Researcher: The target is kinesin light chain from Rotaria, possibly just one domain of it: MGEYSKALSSYERSLEIRTIALPPNHPDLASDYNNIGVVYNNMGEYSKALSSHERSLEIKKIALPPNHPDLAQSYNNIGLVYDNMGEYLKALAYYEKAQVIWKKSLP

The starting binder is a nanobody: QWQLVESGGGLVQAGGSLRLSCTASGFSLSLYVVGWYRQTAGNEREWVAFISDGGRTSYADSVKGRFTISRDNAKNTVYLQMNSLKPEDTAVYYCAAADVSDPDDIHWGQGTPVTVSS

Where do they meet?

Modeller: On a helical patch from target Tyr88 to Lys97, numbering each chain sequentially, without an antibody scheme. Binder framework residues Tyr37 and Trp47, with help from the CDR loops, cover the target's hydrophobic Tyr88, Leu89 and Leu92. CDR2 also meets target Glu96, while CDR3 reaches target Lys90, Ala93, Tyr94 and Lys97. All structures and binding changes here are predictions, not measurements.

Researcher: What does the first step, D104L in CDR3, do?

Modeller: It is predicted to weaken binding greatly. Binder Asp104 rests against target Tyr94 and hydrogen-bonds to it. Leucine is similar in size but cannot form that bond, which may explain the loss, though the variant has no reliable pose.

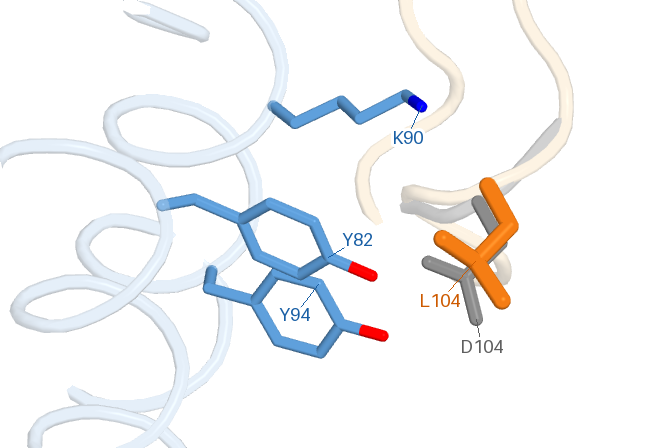
D104L near target Tyr82, Lys90 and Tyr94, with the old side chain gray, the new one orange and target residues blue. Dashes in these pictures mark polar contacts in a single prediction; some don't hold up in repeat predictions, and the text doesn't count them.

Researcher: And D104M?

Modeller: Predicted affinity is far lower than for the start. Methionine's placement is uncertain, but its flexibility apparently cannot make up for losing the carboxylate that bonds to target Tyr94.

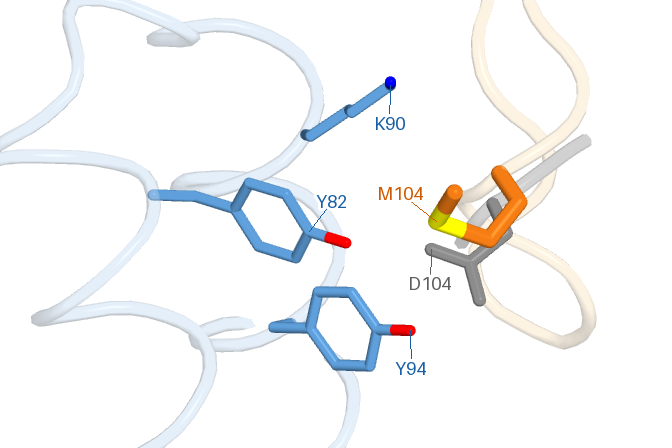
D104M beside target Tyr82, Lys90 and Tyr94.

Researcher: What about V100P, in the same loop?

Modeller: This replacement is expected to reduce affinity sharply. Binder Val100 lies against target Glu96 and Lys97. Proline restricts the backbone and removes its amide hydrogen, so it may distort the loop, but no dependable structure confirms this.

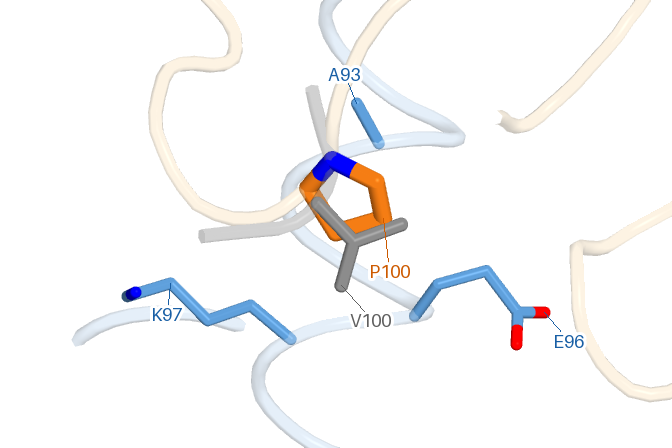
V100P with target Ala93, Glu96 and Lys97.

Researcher: How does P103E fare?

Modeller: Predicted affinity is much lower. The ring of binder Pro103, in CDR3, nestles against target Ala93, Tyr94 and Lys97. Glutamate's contacts are unresolved, but a flexible, charged chain is probably a poor substitute for that compact ring, even near a lysine.

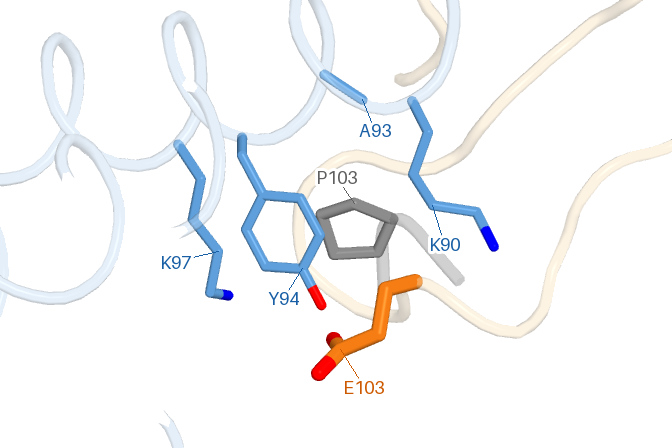
P103E laid onto the earlier design's pose, with target Lys90, Ala93, Tyr94 and Lys97.

Researcher: And P103G?

Modeller: It is predicted to weaken binding severely, and the complex cannot be modelled with confidence. Glycine adds neither charge nor bulk, so the two replacements together suggest that proline's own packing or rigidity matters.

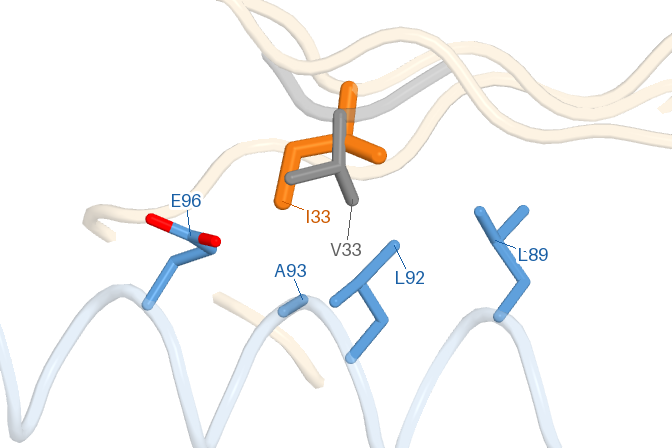
P103G overlaid on the earlier design's pose, beside target Lys90, Ala93, Tyr94 and Lys97.

Researcher: What happens with V33I in CDR1?

Modeller: It is expected to reduce affinity, so the start remains the best design so far. Binder Val33 sits among target Leu89, Leu92, Ala93 and Glu96. There may be no room for an extra carbon, although isoleucine's position is uncertain.

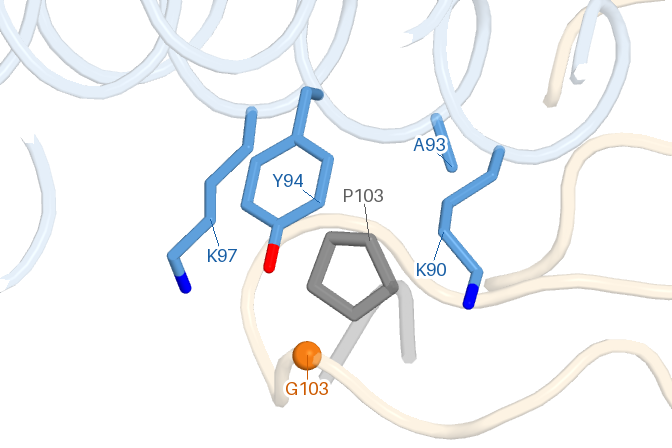
V33I among target Leu89, Leu92, Ala93 and Glu96.

Researcher: And I106F in CDR3?

Modeller: Predicted affinity is far lower. Binder Ile106 leans on target Leu89 and Lys90. Phenylalanine is also hydrophobic, but its broad, rigid ring may not fit. No trustworthy pose is available to check.

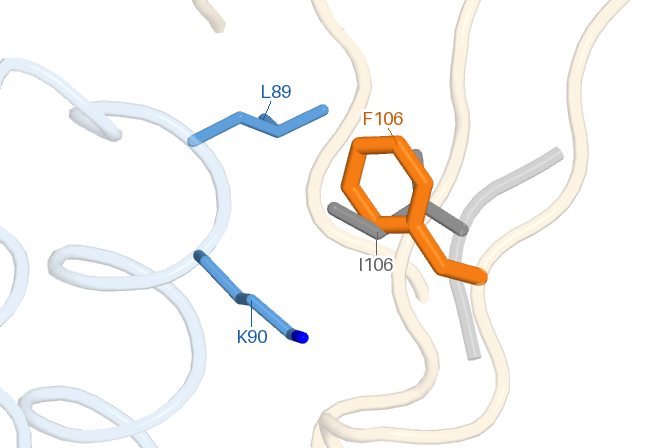
I106F next to target Leu89 and Lys90.

Researcher: What does S101E do, also in CDR3?

Modeller: It is predicted to strengthen binding. Binder Ser101 makes a backbone hydrogen bond to target Lys97. Glutamate keeps that bond and adds a salt bridge to the same lysine, a likely source of the gain. S101E is carried forward in the best design so far.

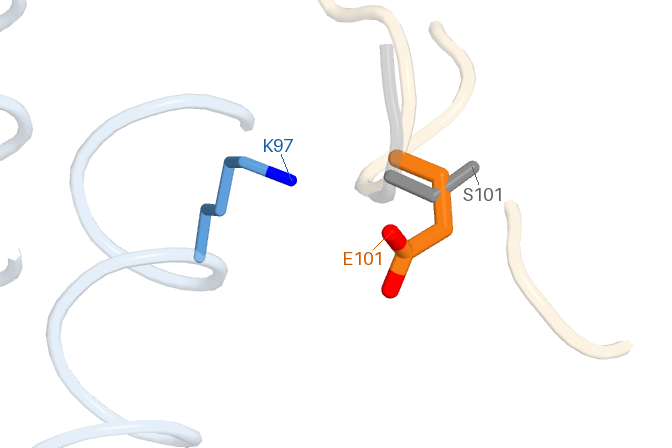
S101E with target Lys97.

Researcher: On that background, what about D104W?

Modeller: It is expected to reduce affinity greatly. In this design, binder Asp104 forms a salt bridge with target Lys90 as well as its contacts with Tyr94. Tryptophan cannot be placed reliably, but like leucine and methionine it lacks the carboxylate that seems to suit both partners.

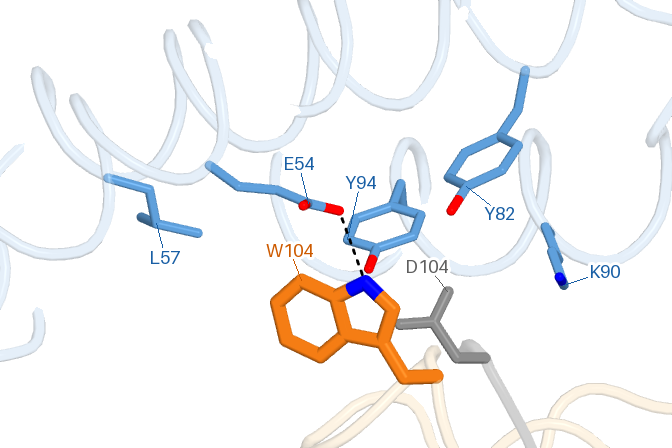
D104W with target Glu54, Leu57, Tyr82, Lys90 and Tyr94.

Researcher: How does V100W compare?

Modeller: Predicted affinity is much lower than for the best design so far, and the binding arrangement is unclear. The indole may be too large for valine's place against target Glu96 and Lys97. Together with proline's result, this suggests a need for modest size and an ordinary backbone.

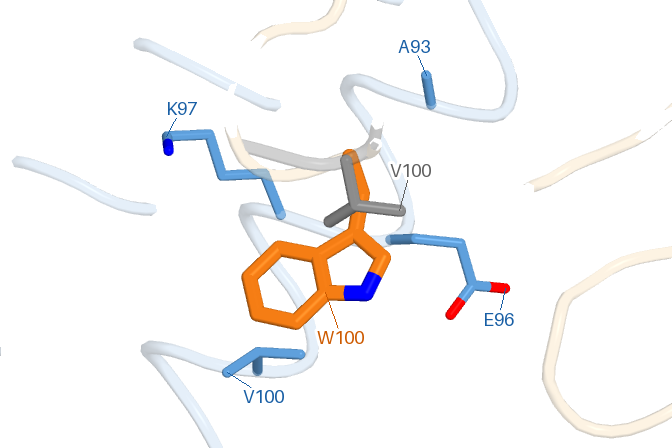
Binder replacement V100W with target Ala93, Glu96, Lys97 and the target's own Val100.

Researcher: And I106T?

Modeller: Predicted affinity is essentially unchanged, and isoleucine stays. The smaller threonine only grazes target Leu89 and Lys90, and binder Asp104 stops packing against target Tyr94. Those losses carry no evident cost, which the contacts do not explain.

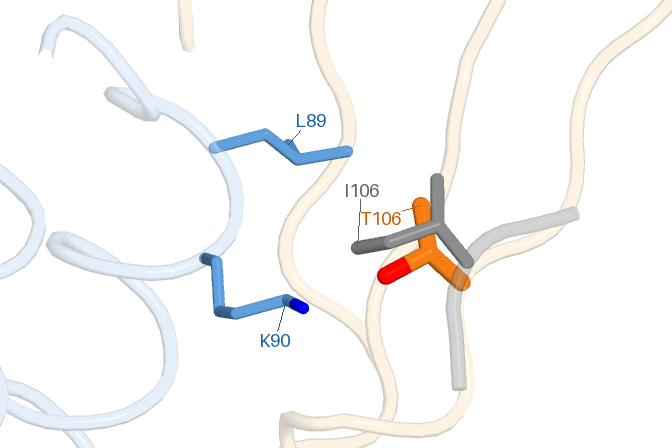
I106T beside target Leu89 and Lys90.

Researcher: What about I106W?

Modeller: It is predicted to weaken binding greatly, with no credible pose. Both aromatic replacements fare far worse than threonine, suggesting that the space beside target Leu89 and Lys90 tolerates a smaller side chain more readily than a larger one.

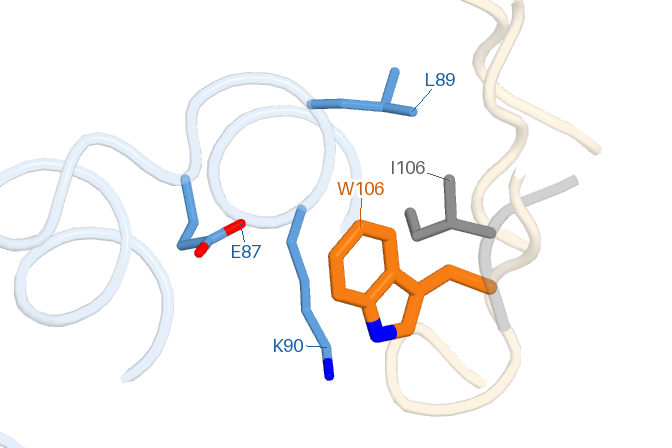
I106W near target Glu87, Leu89 and Lys90.

Researcher: What comes of S52Q in CDR2?

Modeller: This step is expected to enhance affinity. Binder Ser52 sits against target Glu96, whereas glutamine just brushes Leu92 and Glu96. Meanwhile, binder Asp53 gains a backbone hydrogen bond to target Glu96, and binder Arg56 loses its salt bridge to it. The loop may settle more favorably, but these mixed changes give no clear explanation. S52Q joins S101E in the best design so far.

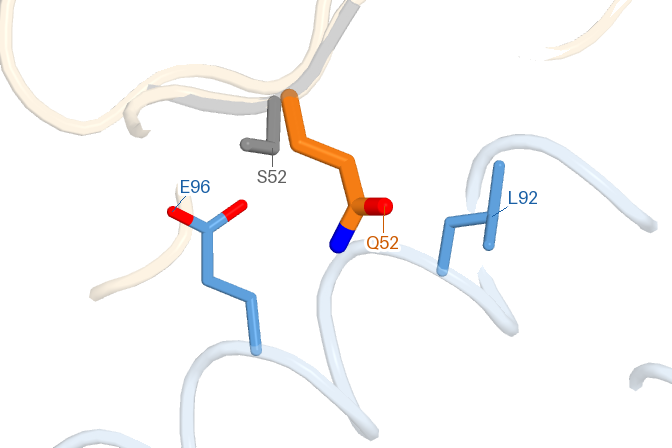
S52Q with target Leu92 and Glu96.

Researcher: And I106D on that design?

Modeller: Predicted affinity is lower. Binder Ile106 here rests on target Lys90, while aspartate makes no lasting contact with the target despite the lysine's opposite charge. A carboxylate may be harder to accommodate than neutral threonine at this partly nonpolar spot.

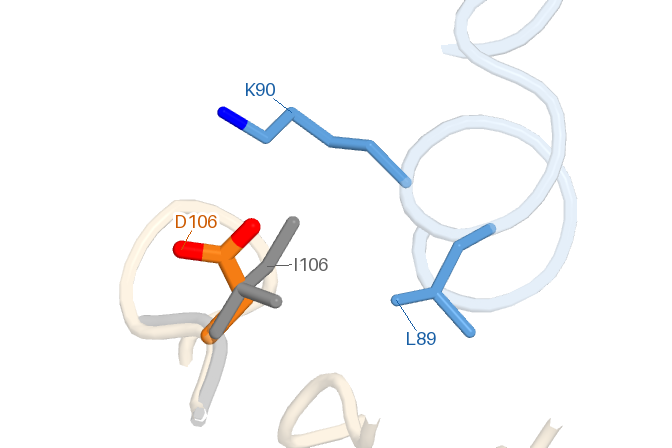
I106D alongside target Leu89 and Lys90.

Researcher: What does F50Y do in CDR2?

Modeller: It is expected to reduce affinity. Binder Phe50 contacts target Tyr88, Leu89 and Leu92, but tyrosine keeps only Leu92. The added hydroxyl probably suits this hydrophobic patch poorly and shifts the ring. Binder Ile106 regains contact with target Leu89, apparently without compensating, so phenylalanine stays.

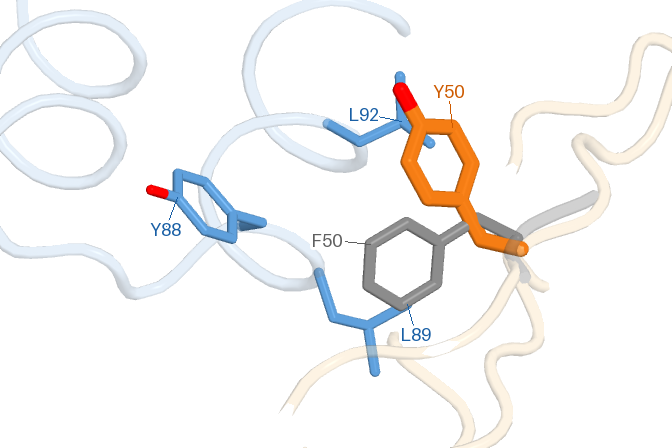
F50Y with target Tyr88, Leu89 and Leu92.

Researcher: And D53T, in the same loop?

Modeller: Predicted affinity is higher, and the replacement is kept. Binder Asp53 holds a negative charge close to target Glu96. Threonine removes that charge, preserves the backbone hydrogen bond, and adds both packing and a further hydrogen bond to that glutamate. Binder Ile106 also recovers its contact with target Leu89. Reduced repulsion and the new contacts may all contribute.

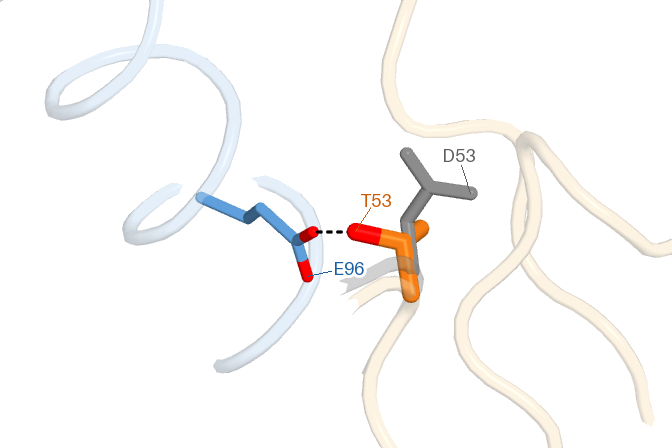
D53T beside target Glu96.

Researcher: Which design is best overall?

Modeller: The one combining S52Q, D53T and S101E: QWQLVESGGGLVQAGGSLRLSCTASGFSLSLYVVGWYRQTAGNEREWVAFIQTGGRTSYADSVKGRFTISRDNAKNTVYLQMNSLKPEDTAVYYCAAADVEDPDDIHWGQGTPVTVSS

Its predicted affinity is far higher than that of the start, and its interface is modelled with moderate confidence.

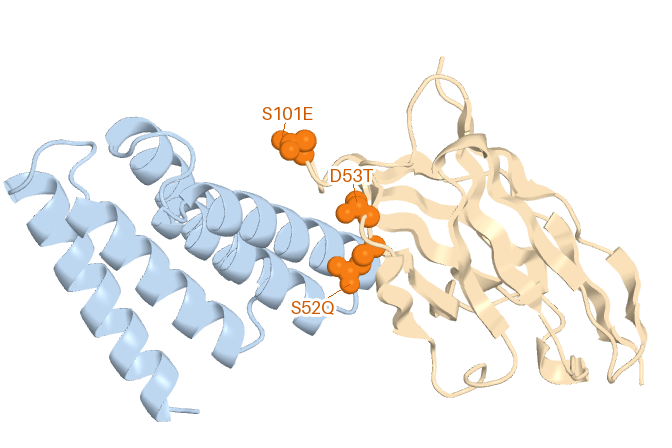
The final complex, with the target pale blue, the binder pale orange and the side chains from S52Q, D53T and S101E as orange spheres.

Researcher: What does this target want from a binder?

Modeller: The predictions favor a closely fitted hydrophobic center, with binder Val33, Tyr37, Trp47, Phe50 and Ala98 covering target Tyr88, Leu89 and Leu92. In CDR3, they favor compact Val100 and Pro103, plus acids facing the target's lysines: binder Glu101 for target Lys97, and binder Asp104 for target Lys90 and neighboring Tyr94. Near target Glu96, they prefer the binder's neutral, polar Gln52 and Thr53. Binder position 106 accepts isoleucine or threonine.

On the binder, they argue against extra bulk at 33, 100 or 106, a hydroxyl on the ring at 50, and hydrophobic substitutes for Asp104. They also disfavor introducing proline at 100, removing it at 103, or placing a negative charge at 53 or 106.